Editing a minibinder against a Crinkler effector domain

A tryptophan sat in a loop of the target, offering a broad aromatic ring to anything that could settle against it. The target was a Crinkler effector protein N-terminal domain-containing protein from Peronosporaceae, possibly just one domain of it, and its partner was a helical minibinder of 74 residues. All the structures and binding outcomes here were computed predictions, and none came from an assay.

Target sequence: MVVQAQLIMLRLECLLSTESENVRVVTVEISPNERISVLQDRLREELDAMEFQAKPDTTMILYHVQKQRLTYRQDPTTKLDVLFLDGVKASASDASSTAVLQNATQLVPWTIISWYLQDQQFTFPDAVDIVVVWKKSDEELV

Starting binder: SAERRVRRRFDELLAAFEAAQREGRLNREFFAEFNEELLDFDRLLKRHGSDEQAAEYDRILERMMDRLQRAIRQ

Computed backbone of the complex, before any changes:
């Protein structure tokens, strides 16, 4: 008899923060036993495949958004994703606003994914799990 | 130098963790405070750290976070 509780793959819906009005969500399948840094690497691979170019001297920062606060749905006519924040139609820039991210959890690269996402085993596919932000370092050499 | 600043900050993080461990404070409150310092260090390391520093400190920080998480889960 095989115990089936060993490895469960998460499907994480990751919203890319852009200045564009267009909603861009990338789906990443990853083991909850991987580190956040591996999720970052997977996202970089997806972005390279999309020819997305982050600004130089920026660091990818990941935020775990409160359950189901951000959802998205593909418009069947235009085939574009439409984003909803707390049930109200929103832009991609609204989703990465201070108001949203202030209540989100910023993810530490060296931490195991499951620490942050313990209840994510049965997520809805249309809910945004992660908001991806690129941020310049504020520190100067003194 | 930038590399020396990174090393100094890392040593401070290590010392803070070890102090918390000795004092039995590896708990959710410490995790919340330590996360903020780790996020600041991640930016410093990526901007100013050498490849050698990144490889070494990533290994150590991964082990530290594993110990912290196990302590909190208990």
């Amino acid at each position: 008899m095989v115990v089936q509780a060993q490895l469960i793959m998460l499907r994480l819906e990751c919203l890319l923060s852009t200045e564009s009005e267009n909603v861009r969500v990338v789906t990443v399948e990853i083991s909850p036993n991987e580190r956040i840094s591996v999720l970052q690497d997977r996202l970089r691979e997806e972005l390279d495949a999309m020819e997305f170019q982050a600004k130089p001297d920026t660091t990818m920062i990941l935020y775990h958004v409160q359950k189901q606060r951000l959802t998205y749905r593909q418009d069947p006519t235009t085939k574009l994703d439409v984003l909803f924040l707390d049930g109200v139609k929103a832009s991609a820039s609204d989703a990465s606003s201070t108001a949203v991210l202030q209540n989100a959890t910023q993810l530490v690269p060296w931490t195991i994914i499951s620490w942050y996402l313990q209840d994510q085993q049965f997520t809805f596919p249309d809910a945004v799990d992660i908001v991806v932000v690129w941020k310049k370092s504020d520190e100067e050499l003194v | 130098s930038a590399e020396r600043r990174v090393r100094r900050r890392f040593d401070e993080l290590l010392a803070a963790f070890e102090a918390a461990q000795r004092e039995g404070r590896l708990n959710r409150e410490f995790f919340a405070e330590f996360n903020e310092e780790l996020l600041d260090f991640d930016r410093l390391l990526k901007r100013h750290g050498s490849d050698e520093q990144a490889a070494e400190y990533d290994r150590i920080l991964e082990r530290m976070m594993d110990r912290l998480q196990r302590a909190i889960r208990q």

That tryptophan was the target's Trp110. The binder surrounded it with Leu38 and Asp42 from helix 2, and Asp58, Leu61, Glu62 and Met65 from helix 3. The binder's Phe31, Gln69 and Ile72 met a second target tryptophan, the helical Trp115. Each step edited the best design so far, called the reference, and was compared with it.

The first step was p.Asp58Ser + p.Met65Gln, and binding was expected to be stronger than the starting design's. Serine kept the aspartate's hydrogen bond to the target's Trp110 while giving up its packing. Glutamine lay against that ring as methionine had, and its amide added a hydrogen bond to the target's Thr111. That bond was a plausible source of the gain, though neither edit was tested alone. This pair became the reference.

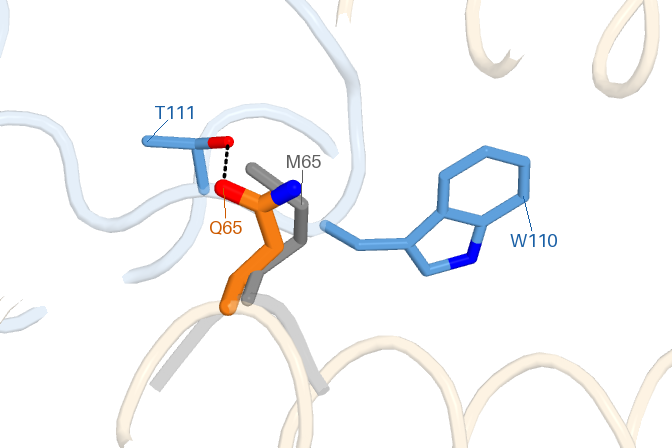
The edit p.Met65Gln beside Trp110 and Thr111, with the old side chain in gray, the new one in orange and target residues in blue. Dashes in these pictures mark polar contacts in a single prediction; the description keeps to bonds found in a majority of the models.

The thing to know about p.Arg5Tyr + p.Asp42Ser + p.Ser58Lys was that it greatly weakened the predicted interaction. Arg5, in helix 1, had only grazed the target's Leu141, but Asp42 had rested on Pro109 and Trp110, and Ser58 had hydrogen-bonded to Trp110. The variant could not be placed reliably, perhaps because two contacts with that tryptophan were altered at once.

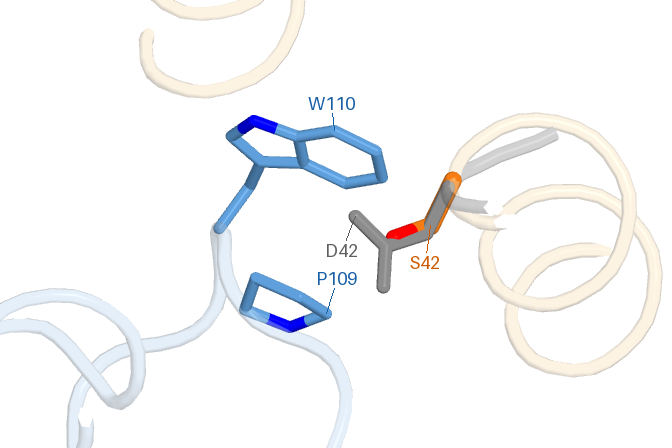
The edit p.Asp42Ser near the target's Pro109 and Trp110, with the variant laid onto the earlier pose.

In the next step, p.Glu62Asp + p.Gln65Tyr appeared to impair modelled binding severely. Glu62 had touched the target's Arg35 and Trp110, and Gln65 had linked Trp110 with Thr111. The binder moved to a different pose, where neither new residue held a lasting contact. A shorter acid may have lacked reach, or a bulky ring may have lacked room.

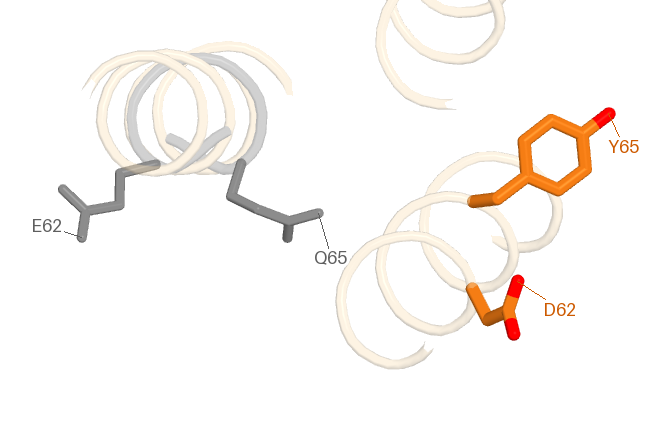
The edits p.Glu62Asp + p.Gln65Tyr, with the old binder laid onto the new pose and no target residue near enough to draw.

When the binder took on p.Phe31Tyr + p.Leu39Asn, both in helix 2, its predicted engagement fell. Tyrosine kept phenylalanine's packing on the target's Trp115 and added a hydrogen bond to it. Asparagine, however, touched only Gln106, whereas leucine had also covered Val108. Losing that hydrophobic contact probably outweighed the new bond.

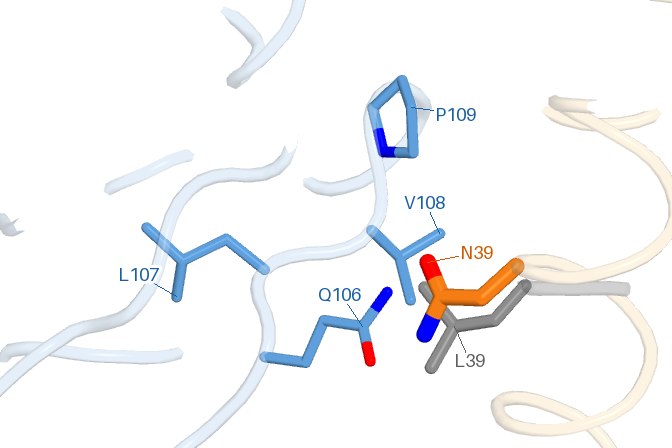
The edit p.Leu39Asn beside the target's Gln106, Leu107, Val108 and Pro109.

The p.Leu39Phe + p.Leu61Ala variant was predicted to bind much worse, and no dependable complex emerged. Leu39 had fitted against the target's Gln106 and Val108, and Leu61 against Trp110. Phenylalanine may have crowded the first spot, while alanine offered little surface to fill the second.

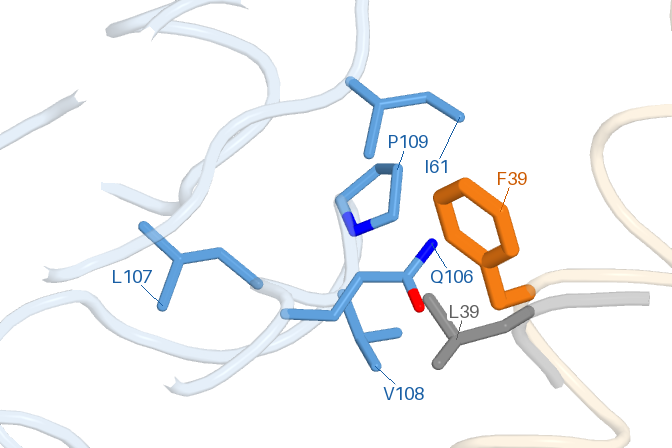
The edit p.Leu39Phe with the target's Ile61 and the stretch from Gln106 to Pro109.

For p.Lys46Pro + p.Gln65Met, the computed verdict was strongly destabilizing for binding, with the binder's position left uncertain. Lys46 had sat near the like charge of the target's Arg44, but proline removed that charge at the risk of disrupting helix 2. Methionine could not replace glutamine's hydrogen bond to Thr111. Since the starting design had carried methionine, proline was the likelier cause of so large a drop.

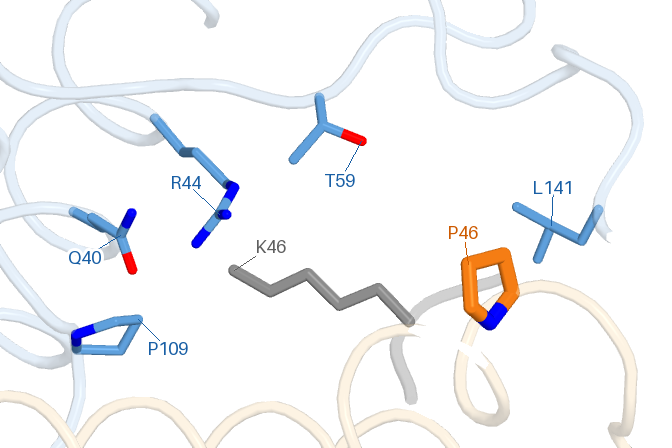
The edit p.Lys46Pro laid onto the earlier pose, near the target's Gln40, Arg44 and Thr59.

For the p.Phe31Met + p.Gln65Leu variant, binding was expected to be far weaker than the reference's. The pose changed, and although methionine still lay on the target's Trp115, leucine kept neither of glutamine's contacts with Trp110 and Thr111. A branched, nonpolar side chain may have fitted poorly where a slender amide had been.

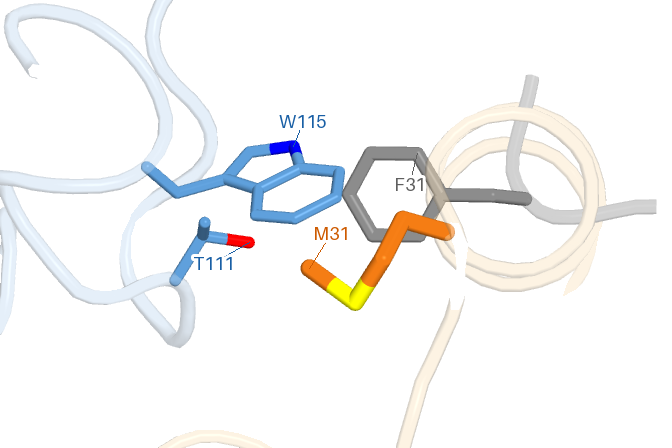
The edit p.Phe31Met with the target's Thr111 and Trp115.

The pair p.Gln65Thr + p.Asp66Val sharply weakened the predicted interaction and left no trustworthy arrangement. Threonine was probably too short to span the target's Trp110 and Thr111, and valine could not form Asp66's salt bridge with Arg35. Both new residues also branch at the beta carbon, which helices tend to disfavor.

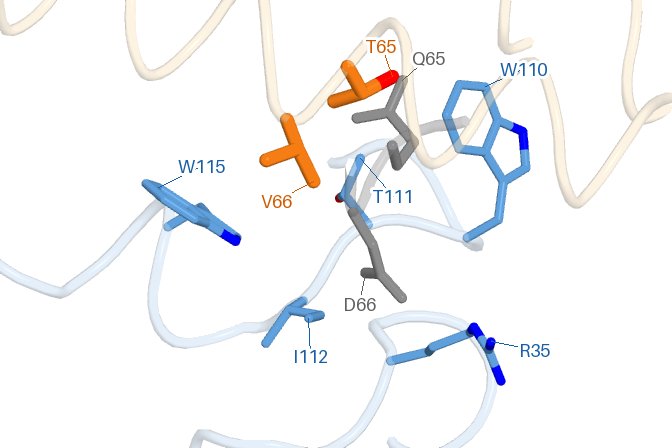
The edits p.Gln65Thr + p.Asp66Val with the target's Arg35, Trp110 and Thr111.

Next, p.Leu39Tyr + p.Leu61Phe appeared to do heavy damage to computed binding. Aromatic rings replaced the leucines that had met the target's Gln106, Val108 and Trp110, and the binder found no convincing position. The extra hydrophobic bulk may simply have been more than these spots could hold.

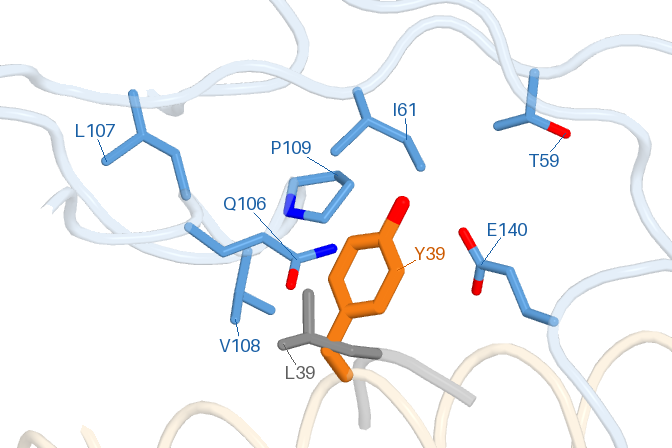
The edit p.Leu39Tyr among the target's Thr59, Ile61, Gln106 and Val108.

With p.Leu39Phe + p.Phe41Leu in the binder, predicted engagement was badly impaired, again without a reliable pose. Phe41 had only brushed the target's Trp110, though it may have supported the binder's own fold. Every ring tried at position 39 had now accompanied a large drop, suggesting that leucine better matched the space beside Val108.

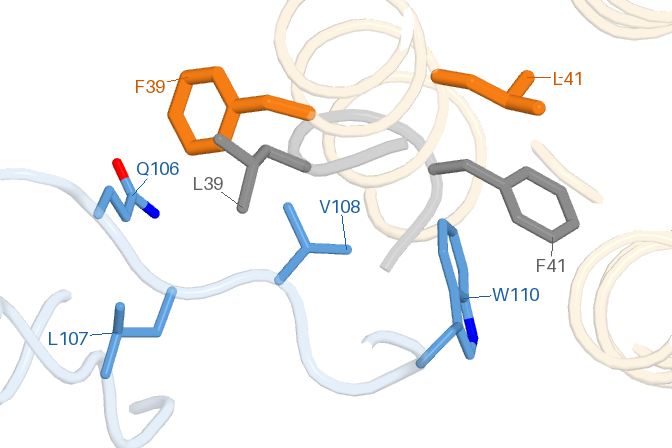
The edits p.Leu39Phe + p.Phe41Leu near the target's Gln106, Val108 and Trp110.

The p.Ser58Phe + p.Gln65Ser variant was modelled as binding far worse, and its placement was unresolved. Phenylalanine had no hydroxyl to continue Ser58's hydrogen bond to the target's Trp110. Serine at position 65 stayed polar but probably could not reach Thr111.

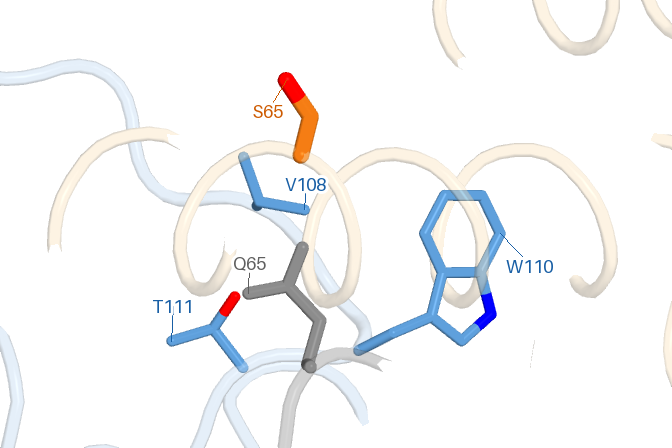
The edit p.Gln65Ser laid onto the earlier pose, with the target's Val108, Trp110 and Thr111.

The triple edit p.Leu38Glu + p.Phe41Tyr + p.Arg73Tyr came out as strongly destabilizing for predicted binding. In an altered pose, Glu38 touched the target's Trp110 but lost leucine's contact with Val108, and Tyr41 held no consistent contact. Position 73, formerly at the fringe of Trp115, now hydrogen-bonded to the target's Asp41 and leaned on Arg44. Putting a charge on the hydrophobic patch may have displaced the binder.

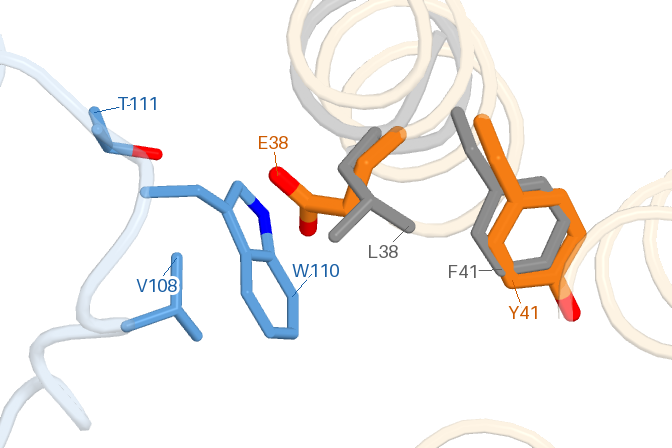
The edits p.Leu38Glu + p.Phe41Tyr near the target's Val108, Trp110 and Thr111, with the old binder laid onto the new pose.

For p.Asn35Ala + p.Ser58Asp, expected binding was much weaker than the reference's, and the complex could not be modelled with confidence. Asn35 had rested on the target's Val108, which alanine might not reach. Aspartate at position 58 had hydrogen-bonded to Trp110 in the starting design, so suspicion fell more on the alanine, without proof.

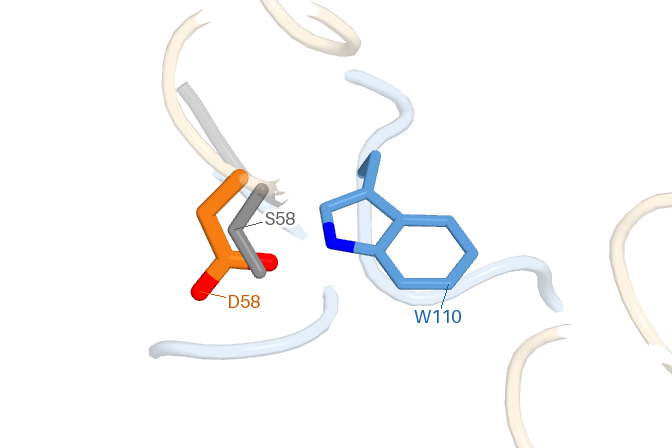
The edit p.Ser58Asp beside the target's Trp110, with the variant laid onto the earlier pose.

What stood out about p.Arg28Leu + p.Phe31Val was a steep weakening of the predicted interaction. Arg28, in helix 2, had made only glancing contact with the target's Trp115, while Phe31 had lain against it. No clear pose remained, plausibly because valine offered that tryptophan much less surface than a ring did.

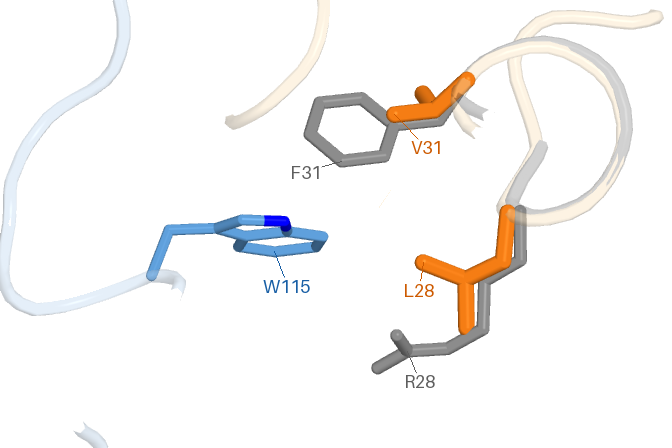
The edits p.Arg28Leu + p.Phe31Val by the target's Trp115, with the variant laid onto the earlier pose.

Then p.Phe31Tyr + p.His48Tyr appeared to improve modelled binding. Tyr31 again combined packing with a hydrogen bond to the target's Trp115, this time with Leu39 intact. Tyr48 gave up histidine's contact with Leu141 and gained no stable replacement, while the binder's Lys46 picked up a hydrogen bond to the target's Gln40. The contacts pointed toward Tyr31, though they could not apportion the gain. Both edits entered the reference.

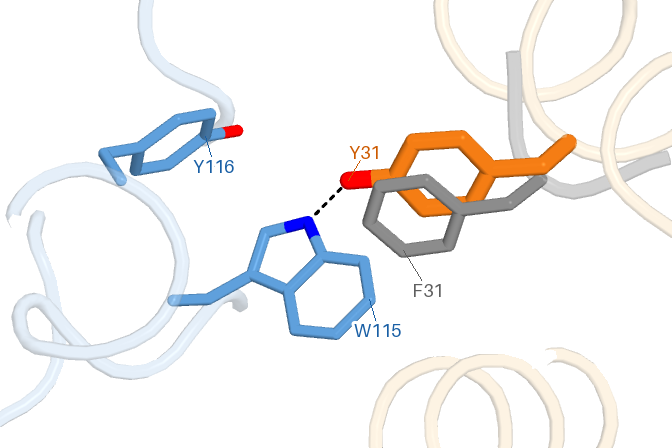
The edit p.Phe31Tyr with the target's Trp115 and Tyr116.

Once the binder took on p.Arg43Leu + p.Glu62Asp + p.Gln69Leu, its predicted engagement dropped steeply, leaving no credible pose. Arg43, in helix 2, had lain on the target's Thr59 and Lys135, close to the lysine's positive charge. Glu62 had met Arg35 and Trp110, and Gln69 had met Trp115. Aspartate at position 62 had now featured in two large losses, hinting that glutamate's length mattered.

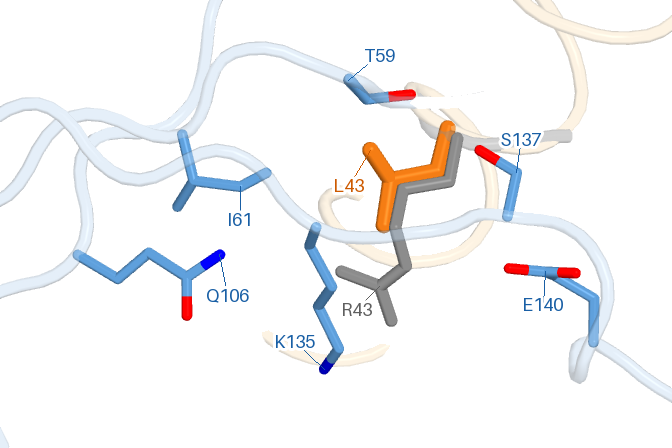
The edit p.Arg43Leu laid onto the earlier pose, near the target's Thr59, Ile61 and Lys135.

The p.Arg43Leu + p.Lys46Asn + p.Ile72Leu variant was predicted to bind better, and it became the reference. Leu43 kept the packing on the target's strand residues Thr59 and Lys135 without arginine's like charge, so it was unlikely to have caused the previous loss by itself. Asn46 gave up lysine's bond to Gln40 and its closeness to Arg44. Instead it nestled against Thr59, hydrogen-bonding to that residue and to the backbone of Thr58. Leu72 met Trp115 as isoleucine had. Less repulsion and the new bonds probably both helped.

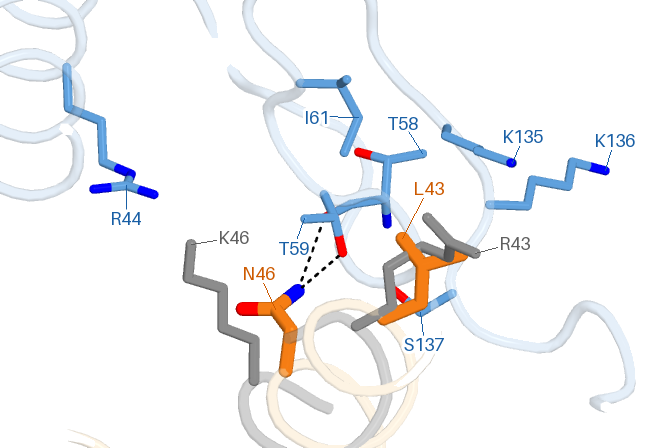
The edits p.Arg43Leu + p.Lys46Asn with the target's Arg44, Thr58, Thr59 and Lys135.

The computed verdict on p.Asp42Asn + p.Gln69Pro was heavily destabilizing for binding, with no well-defined complex. Asparagine kept roughly the shape with which Asp42 had met the target's Pro109 and Trp110, but dropped the charge. Proline replaced a Trp115 contact and probably distorted helix 3, so the role of that charge stayed unsettled.

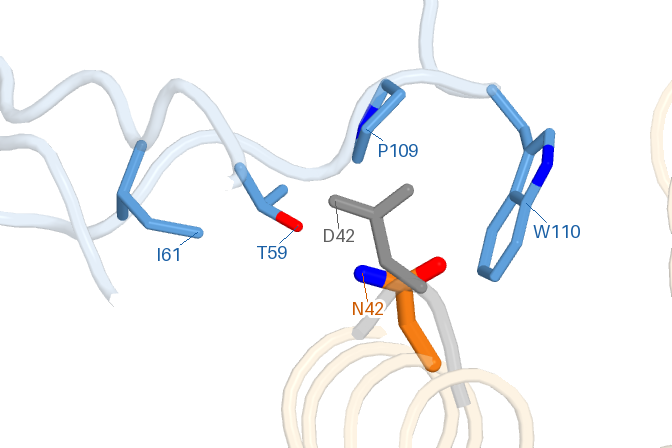
The edit p.Asp42Asn near the target's Thr59, Ile61, Pro109 and Trp110.

For p.Arg47Tyr + p.Ser58Glu + p.Arg73Pro, binding was expected to be weaker than the reference's. Tyr47 touched the target's Asp57 and Ser137 but lost arginine's salt bridge to Asp57. Glu58 lay on Trp110 without serine's hydrogen bond, and Pro73 let go of Trp115. Elsewhere, the binder's Glu62 gained a salt bridge with the target's Arg35, while its Arg5 lost one with Glu140. The single gain apparently could not offset the losses.

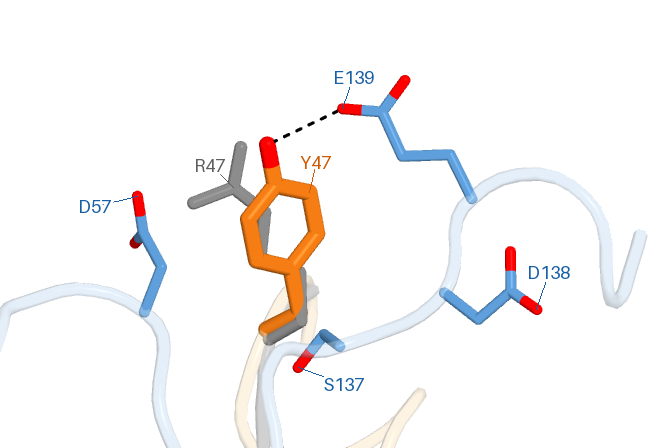
The edit p.Arg47Tyr with the target's Asp57, Ser137, Asp138 and Glu139.

The best design overall therefore carried p.Phe31Tyr + p.Arg43Leu + p.Lys46Asn + p.His48Tyr + p.Asp58Ser + p.Met65Gln + p.Ile72Leu. It was predicted to bind far better than the starting design, with a confidently modelled interface.

Final binder: SAERRVRRRFDELLAAFEAAQREGRLNREFYAEFNEELLDFDLLLNRYGSDEQAAEYSRILERMQDRLQRALRQ

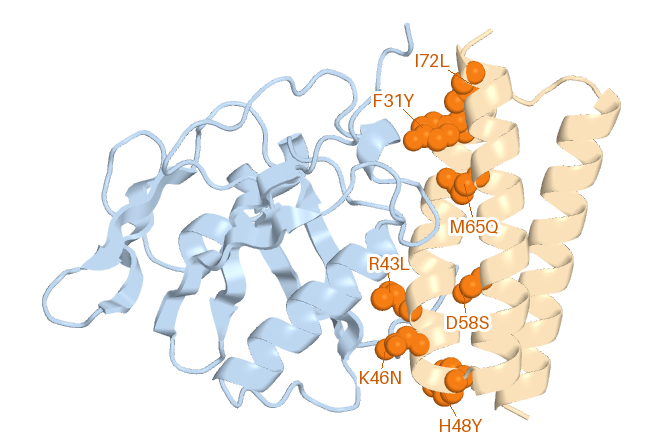
The whole final complex, with the target in pale blue, the binder in pale orange and the side chains that differ from the start as orange spheres.

The predictions favored a close fit around the target's Val108 and Trp110, with leucines at binder positions 38, 39 and 61, supported by Asn35, Asp42 and the long side chain of Glu62. They also favored polar groups with the reach to hydrogen-bond there: a small serine at 58 for Trp110 and a longer glutamine at 65 for Thr111. At the target's Trp115, the preferred arrangement was a tyrosine at binder position 31 that both packed and hydrogen-bonded, backed by Gln69, Leu72 and Arg73.

Along the target's Thr58, Thr59 and Lys135, the predictions favored neutral residues, a hydrophobic leucine at binder position 43 and a hydrogen-bonding asparagine at 46. Charges were retained where they had opposite partners, with the binder's Arg5, Arg47 and Asp66 meeting the target's Glu140, Asp57 and Arg35. Because edits always came in groups, each preference remained an inference. On that evidence, the things to avoid were rings at binder position 39, resizing Leu61, a charge at 38, shortening Glu62, replacing Gln65, losing the ring at 31, positive charges near the target's Arg44 and Lys135, and prolines in the binding helices.